Interviewer: The target is a DUF7281 domain-containing protein from Marinobacter, possibly just one domain of it: MKAEFKAIATLLQGGKREIARSSNVWKRIHEETGLGAVRGNKFLFSEDELDKLRQYGRSLTDGELDPQFYQPAGSRMDMAEIHNNEKFASQSVFGSLLLLATAGDASVSISGHPSATQLGSLLAVKPDAINREVLTQQNLIVIENGSLMPNWHRIVLPQAWQDAVLLYRGHGENARDVNKLAQAQPSGRLALYYDFDPAGMAMALNWGRGHILVPQDWQALDCSASGGLSQRGTYRQQHASLDMAQAVAWTDQQRGILAFMANQECAIMQEHITARALPLVAIAG
The starting design is a 63-residue minibinder: MIIYRIIFFPLSEKERFVKALYKAYKAYNNGEVNDVEYFEDDDSYILIIEYDVEEDELVKSIQ

Here is the predicted structure of the unmutated complex.
Amino acid sequence: MKAEFKAIATLLQGGKREIARSSNVWKRIHEETGLGAVRGNKFLFSEDELDKLRQYGRSLTDGELDPQFYQPAGSRMDMAEIHNNEKFASQSVFGSLLLLATAGDASVSISGHPSATQLGSLLAVKPDAINREVLTQQNLIVIENGSLMPNWHRIVLPQAWQDAVLLYRGHGENARDVNKLAQAQPSGRLALYYDFDPAGMAMALNWGRGHILVPQDWQALDCSASGGLSQRGTYRQQHASLDMAQAVAWTDQQRGILAFMANQECAIMQEHITARALPLVAIAG
Amino acid sequence: MIIYRIIFFPLSEKERFVKALYKAYKAYNNGEVNDVEYFEDDDSYILIIEYDVEEDELVKSIQ
Repeated sequence: MKAEFKAIATLLQGGKREIARSSNVWKRIHEETGLGAVRGNKFLFSEDELDKLRQYGRSLTDGELDPQFYQPAGSRMDMAEIHNNEKFASQSVFGSLLLLATAGDASVSISGHPSATQLGSLLAVKPDAINREVLTQQNLIVIENGSLMPNWHRIVLPQAWQDAVLLYRGHGENARDVNKLAQAQPSGRLALYYDFDPAGMAMALNWGRGHILVPQDWQALDCSASGGLSQRGTYRQQHASLDMAQAVAWTDQQRGILAFMANQECAIMQEHITARALPLVAIAG
Repeated sequence: MIIYRIIFFPLSEKERFVKALYKAYKAYNNGEVNDVEYFEDDDSYILIIEYDVEEDELVKSIQ
């Protein structure tokens, strides 16, 4: 796909009439077509010129594609919600499947066959295909946010959890199957990895068992607006979750984390923790 | 038992993706996997392979 075609598609579908002249792609388009009035550091396009850009974009694909209606396959958000994304649903692909990965030396037993994921890959499998007895002998980490799953290998796991099956929590019906597997897991071999915010803590503590993965140096996290990690607007929507988490907290460490979140108005996504390679620690859940 | 392997390739690694796709199609043509699909989003090429778990080592080698 030519870069010029994609640039024209973005402009037409976004309803824009101006583009920065610093863009090398748009410089090439302007040089080739003469379209766009030069005004300062911008190209400005009339309605007639937008129509001509559409026709030029069609010519780049010999008329086979129209930049006005071109839709690229998938998006990053679609991949993050694979279980709930109808775009992948042939009925056999994602409708009722568990989404998982294997960290370190971990594997899942599927019909007697050990299977593992390489970096940047995932497995999708029916819940009843996993040997649950074998799974209970391994570490299991439940991951709340599906957008983390493509990058599971970037999670800096605690040493005791380096070998683990990573299981996406899922939504709706799939979440019920995940809950069944996690409830069957011995408490000492179950960990929950949720966002570092009151809602994440509330959901993790609601399990009433297992471990919670949190940033190792959580006391040193910069939750200020200038620090850029915390989404204070997101935190302020979570007062009920904070109240619930505080009511069910049963260790000093849990209470300390919740007090830190309240004092700092802290809400940090798993993706930010992982992108910054912040090491995790397992605390009592 | 039928399982799916989902493989993510950064857009900067197009040559690696194309090589993997070729291997996946070869496995499909040989009857070793049941289906091969792919697509591109803003960040990745994504390869999805449907196969019987008995072929797991072959499919892992595609990546």
How does it sit?

Designer: Its first strand pairs with a target strand, with backbone hydrogen bonds from binder Tyr4, Ile6 and Phe8 to target Ala124, Leu122 and Gly120. Hydrophobic side chains pack alongside, while binder Arg5, Asp56 and Gln63 add polar contacts. Every structure and outcome here comes from computation, not measurement. This design is our first template, meaning the best so far, against which replacements in the binder are judged.

Interviewer: What about lysine 60 to leucine? The lysine only grazes target Ala116 and Gln118.

Designer: Predicted affinity is much lower, and no reliable binding pose emerges. Such faint contacts don't explain that; perhaps this helix position needs its charge.

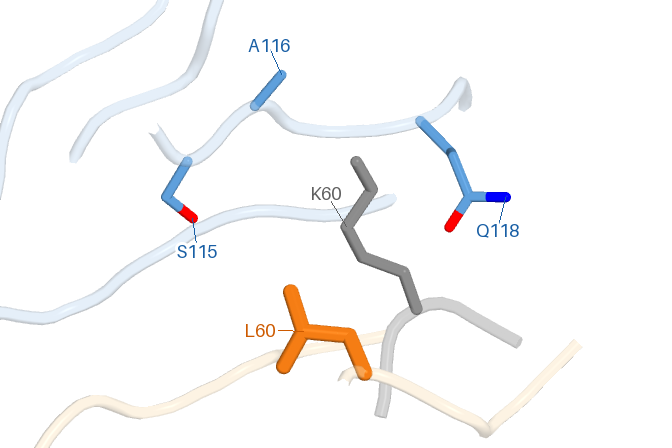
Lysine 60 to leucine overlaid on the template pose near target Ala116 and Gln118, with the old side chain gray, the new orange and target residues blue. Dashes in these pictures mark polar contacts in a single prediction; only those that persist from model to model count as bonds in the text.

Interviewer: Take arginine 5 to tryptophan, phenylalanine 39 to isoleucine, aspartate 43 to glutamate and glutamine 63 to phenylalanine.

Designer: Arg5 hydrogen-bonds to target Ser115 and Ala116, and Gln63 to Leu119 and Ser121. Phe39 touches target Met79, while Asp43 has no lasting partner. This design has lower predicted affinity. The binder shifts, Trp5 bonds to target Ser121, and Phe63 loses contact. Giving up the original polar network may cost more than the new contacts return.

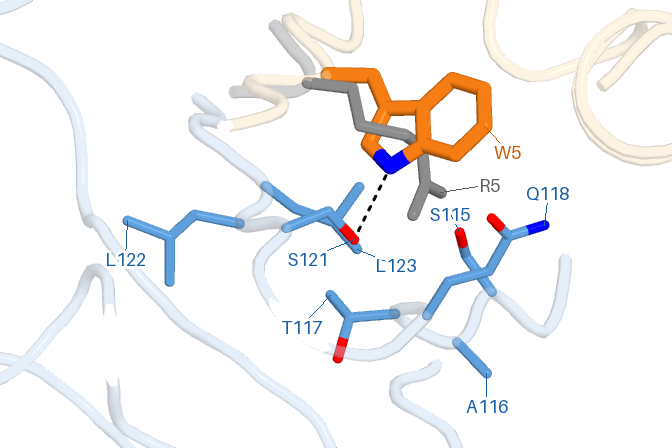
Arginine 5 to tryptophan, with target Ser115, Ala116 and Ser121.

Interviewer: And isoleucine 3 to methionine, phenylalanine 39 to valine, valine 53 to isoleucine and glutamine 63 to glycine?

Designer: Ile3 rests on target Ile110 and Val125, and Val53 on Ile110 and His113; Phe39 and Gln63 sit as before. Predicted affinity comes out lower. Met3 adds target Leu123, but Val39 loses Met79, Ile53 loses Ile110, and Gly63 forms no hydrogen bonds. Any of these losses could contribute.

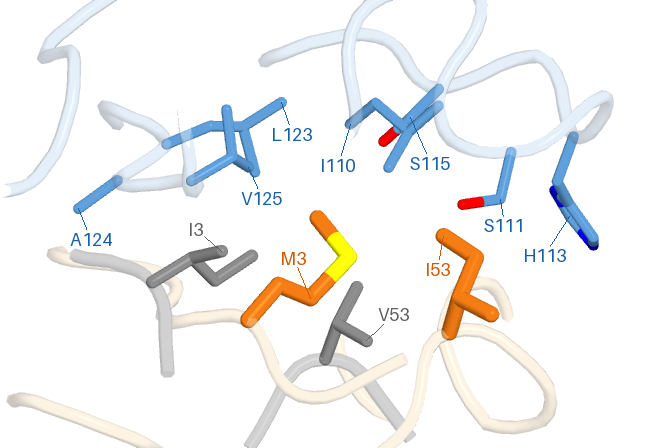
Isoleucine 3 to methionine and valine 53 to isoleucine, with target Ile110, His113 and Val125.

Interviewer: Consider phenylalanine 8 to methionine, aspartate 43 to arginine, valine 53 to isoleucine and lysine 60 to glutamate.

Designer: Phe8 lies against target Leu122 and Pro150, and Val53 against Ile110 and His113; the other two hardly engage. Predicted affinity is far lower, with no dependable pose. Removing a ring and reversing two charges leaves several suspects.

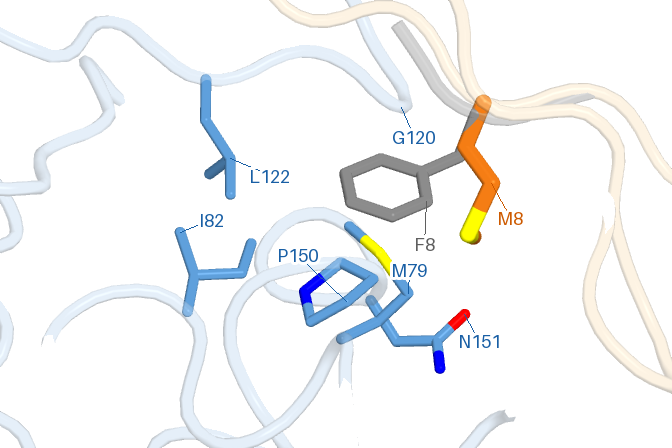
Phenylalanine 8 to methionine overlaid on the template pose, with target Leu122 and Pro150.

Interviewer: What does phenylalanine 39 to leucine do alone, where the ring meets target Met79?

Designer: Predicted affinity is about the same. In a shifted pose, Leu39 keeps that contact, so an aliphatic side chain seems sufficient.

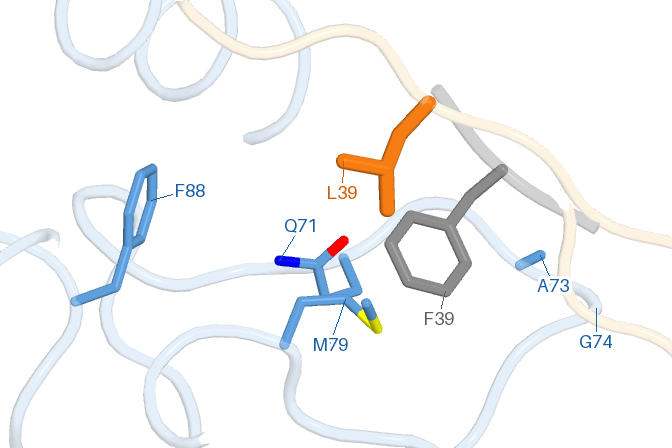
Phenylalanine 39 to leucine, with target Met79 and Phe88.

Interviewer: And phenylalanine 39 to alanine, at that same contact?

Designer: Predicted affinity is again essentially unchanged. The binder moves, and even alanine reaches target Met79, suggesting that bulk here contributes little. We keep the template.

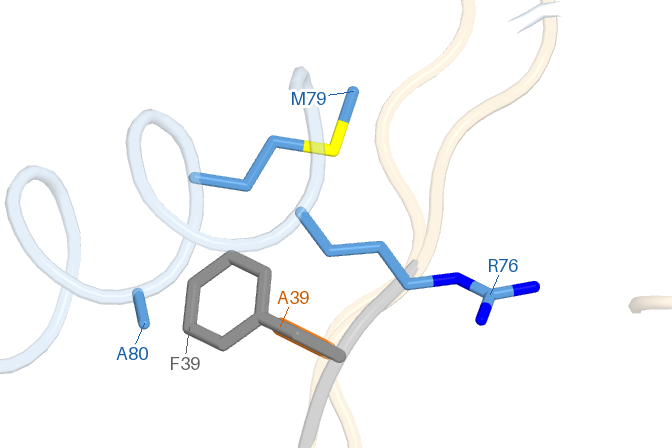
Phenylalanine 39 to alanine near target Met79, with the old binder overlaid on the new pose.

Interviewer: How about isoleucine 3 to phenylalanine, tyrosine 4 to valine, valine 53 to tyrosine and aspartate 56 to asparagine?

Designer: Ile3 and Val53 share target Ile110, Tyr4 covers Leu97 and Ala124, and Asp56 bonds to Ser115. Predicted affinity is much lower, and the design finds no convincing placement. Two new rings may crowd one patch, though no replacement is isolated.

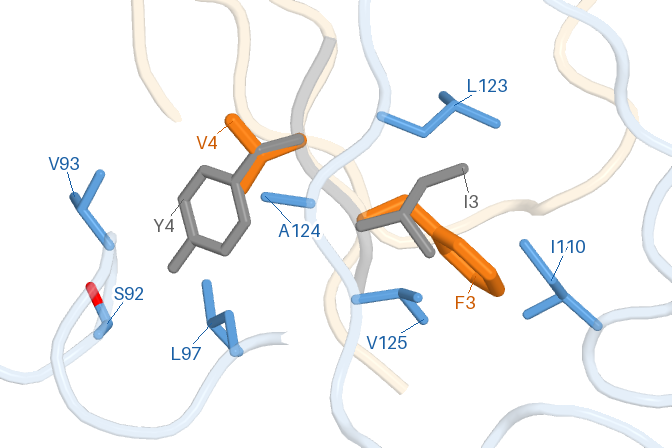
Tyrosine 4 to valine and isoleucine 3 to phenylalanine overlaid on the template pose, with target Leu97, Ile110 and Ala124.

Interviewer: What of glutamate 50 to aspartate? The glutamate has no regular target partner.

Designer: Predicted affinity is far lower, without a trustworthy pose. The contacts offer no explanation. Aspartate suits strands poorly, so the binder's own sheet may suffer.

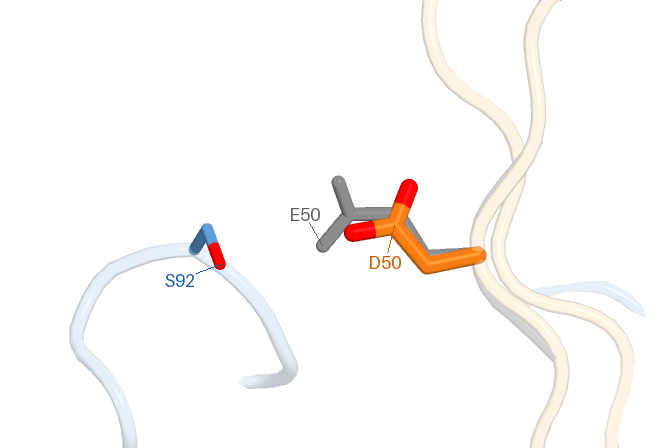
Glutamate 50 to aspartate overlaid on the template pose, with target Ser92.

Interviewer: Now glutamate 37 to glutamine, phenylalanine 39 to tyrosine, aspartate 41 to asparagine and aspartate 43 to glutamate.

Designer: Of these, only Phe39 has a steady contact, with target Met79. Predicted affinity is higher, and this design becomes the template. In a shifted pose, Gln37 touches target Gly74, Tyr39 bonds to the Met77 backbone, and Asn41 and Glu43 both bond to Asn85. Binder Asp42 also pairs with the target's His83 backbone. Added hydrogen bonds and two fewer negative charges may help, but the credit belongs to the group.

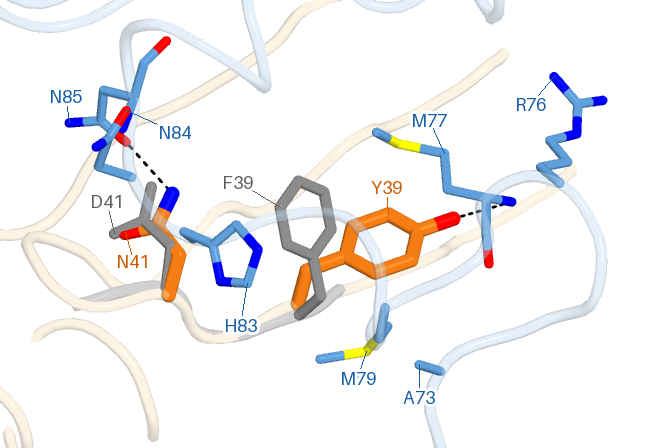
Phenylalanine 39 to tyrosine and aspartate 41 to asparagine near target Met77, Met79 and Asn85, with the old binder overlaid on the new pose.

Interviewer: From there, take tyrosine 38 to phenylalanine, tyrosine 39 to tryptophan, asparagine 41 to leucine and lysine 60 to isoleucine.

Designer: Tyr38 brushes target Gln71 and Ala73, while Tyr39, Asn41 and Lys60 hydrogen-bond to Met77, Asn85 and Gln118 respectively. The result is much lower predicted affinity and no credible pose. Stripping polar groups is a plausible cause, and every design lacking Lys60 so far has fared similarly.

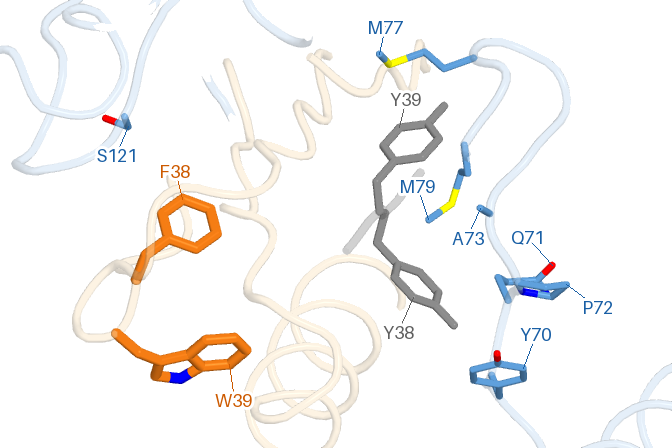
Tyrosine 38 to phenylalanine and tyrosine 39 to tryptophan overlaid on the template pose, with target Gln71, Met77 and Met79.

Interviewer: What about phenylalanine 8 to alanine? The ring now touches target Asn85, Phe88, Leu122 and Pro150.

Designer: Predicted affinity is far lower. Ala8 retains the backbone bond to target Gly120 but none of the packing, and binder Ser44 loses its bond to Asn85. Strand pairing alone apparently can't make up for a ring that bridges several parts of the target.

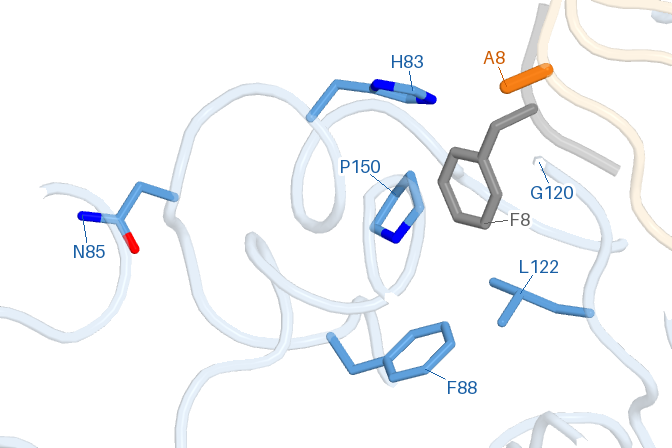
Phenylalanine 8 to alanine, with target Phe88, Leu122 and Pro150.

Interviewer: Consider isoleucine 7 to glutamate, tyrosine 38 to phenylalanine, glutamate 50 to valine and glutamate 54 to aspartate.

Designer: Glu50 forms a salt bridge with target Arg76 in this template; the others only skim the surface. Predicted affinity ends up much lower. The binder shifts and Phe38 gains backbone bonds to target Phe69 and Gln71, but the salt bridge disappears, as does binder Arg5's bond to Ser115. The new contacts seem a poor exchange.

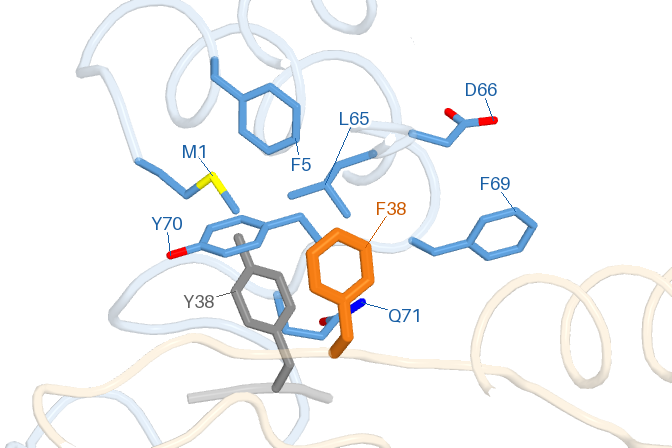
Tyrosine 38 to phenylalanine, with target Leu65, Phe69, Tyr70 and Gln71.

Interviewer: And isoleucine 3 to tyrosine, where the isoleucine sits against target Ile110 and Val125?

Designer: That gives far lower predicted affinity, with no well-defined pose. This hydrophobic patch probably lacks room for a rigid ring, consistent with the earlier design containing Phe3.

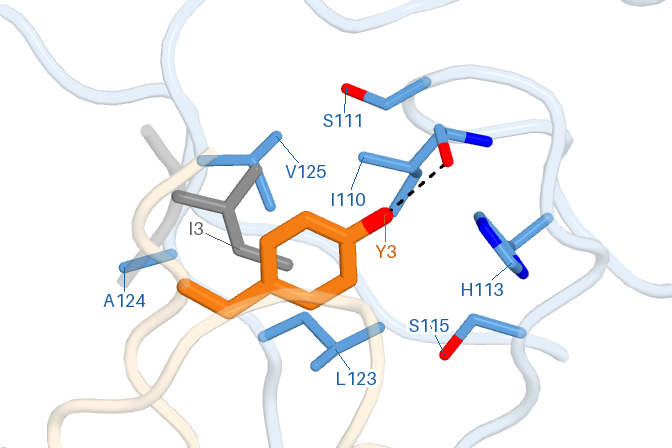
Isoleucine 3 to tyrosine, with target Ile110, Leu123 and Val125.

Interviewer: How about isoleucine 6 to tryptophan? The isoleucine contacts target Phe88, Phe94 and Leu122.

Designer: Predicted affinity is lower. Trp6 keeps the backbone pairing and reaches target Leu99 and Ala124, but loses Phe88, while binder Arg5 leaves Leu123. Fit appears to matter more than size in this pocket.

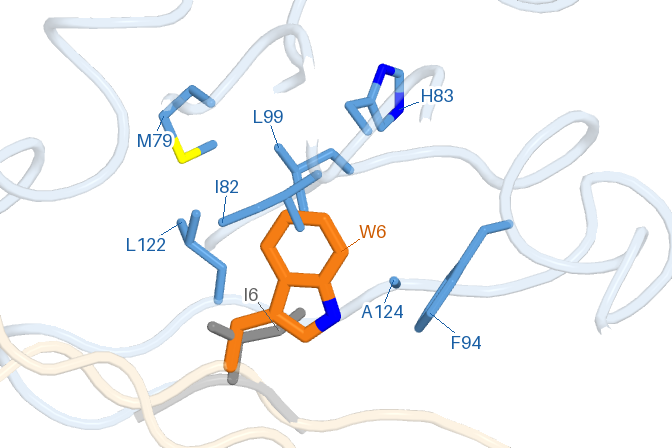
Isoleucine 6 to tryptophan, with target Phe94, Leu99 and Leu122.

Interviewer: Take isoleucine 3 to asparagine, isoleucine 6 to threonine, tyrosine 25 to glutamine and glutamine 37 to asparagine.

Designer: The isoleucines occupy the hydrophobic sites just described, Tyr25 lies on target Phe69 and Gln71, and Gln37 touches Gly74. Predicted affinity is much lower, and the placement is uncertain. Polar groups at both hydrophobic sites are the likeliest cause, though this design can't separate the replacements.

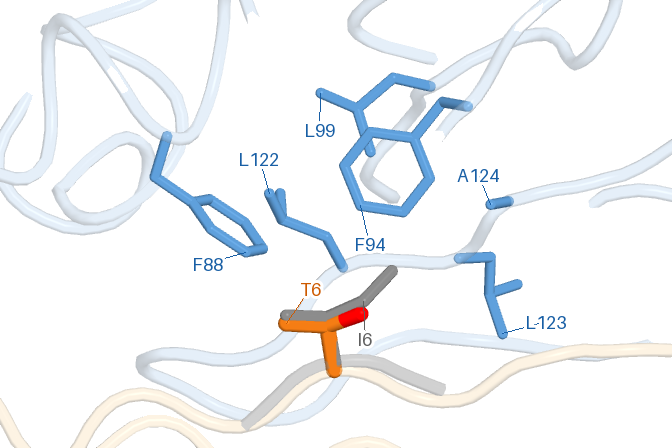
Isoleucine 6 to threonine overlaid on the template pose, with target Phe88, Phe94 and Leu122.

Interviewer: What about isoleucine 7 to phenylalanine, glutamine 37 to asparagine, aspartate 42 to alanine and glutamate 43 to valine?

Designer: Ile7 grazes target Gly120 and Ser121, Gln37 meets Gly74, and Asp42 and Glu43 bond to His83 and Asn85. Here predicted affinity is lower. Val43 moves to target Ala80 and Glu81, those hydrogen bonds vanish, and binder Asn41 and Phe8 lose theirs too. This suggests the polar loop helps position the binder.

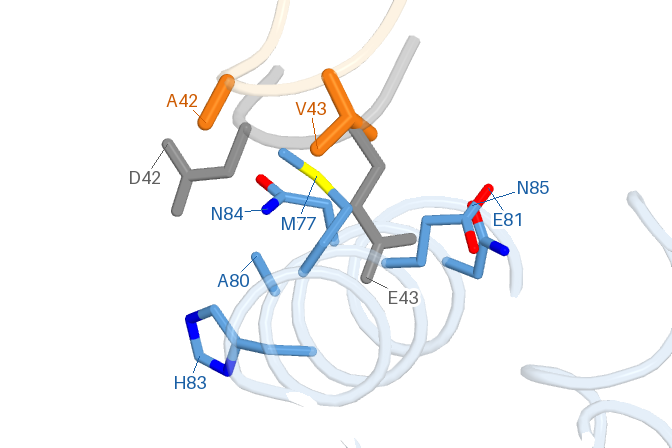
Glutamate 43 to valine and aspartate 42 to alanine, with target Glu81, His83 and Asn85.

Interviewer: And tyrosine 25 to glutamate, where the ring lies on target Phe69 and Gln71?

Designer: Predicted affinity is much higher, making this the template. Glu25 only brushes target Tyr70 and Ala73, but the binder shifts and its Tyr39 gains Phe88. The tyrosine may have hindered better seating, although the contacts don't fully explain so large a gain.

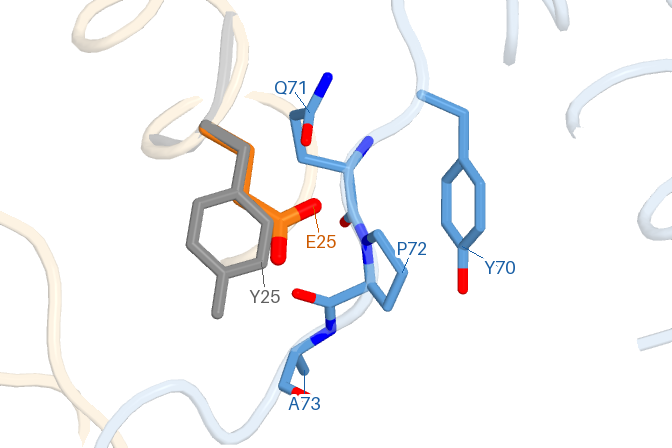
Tyrosine 25 to glutamate near target Tyr70 and Ala73, with the old binder overlaid on the new pose.

Interviewer: Which design is best overall?

Designer: That one, carrying Glu25, Gln37, Tyr39, Asn41 and Glu43. Its modelled interface is confident, and its predicted affinity is much higher than at the start: MIIYRIIFFPLSEKERFVKALYKAEKAYNNGEVNDVQYYENDESYILIIEYDVEEDELVKSIQ

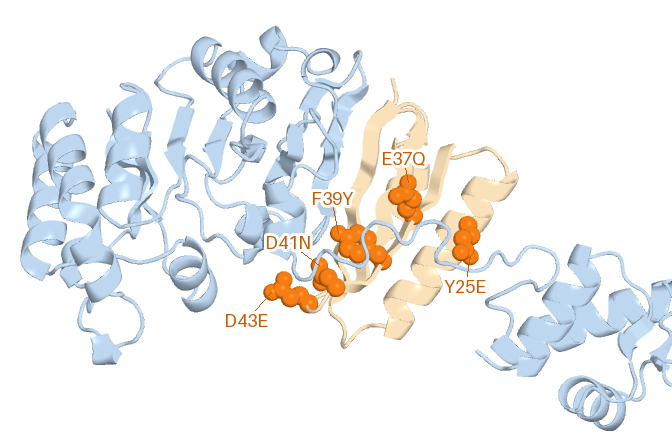
The final complex, with the target pale blue, the binder pale orange and side chains differing from the start as orange spheres.

Interviewer: What does this target want from a binder?

Designer: The predictions favor a strand paired with target Gly120 to Ala124, with hydrophobic side chains that fit closely. On the binder, that means a compact aliphatic residue at 3 against target Ile110 and Val125, isoleucine at 6 against Phe88 and Phe94, and an aromatic ring at 8 against Leu122 and Pro150.

Around that core, they favor polar partners: binder Arg5, Asp56 and Gln63 toward target Ser115 to Ser121, and Asn41, Asp42 and Glu43 toward His83 to Asn85, though this evidence comes from grouped replacements. Glutamate is preferred over tyrosine at binder position 25, while 39 tolerates several sizes. The predictions argue against large rings at 3 or 6, shrinking Phe8, and replacing Glu50 or Lys60, however little they seem to touch.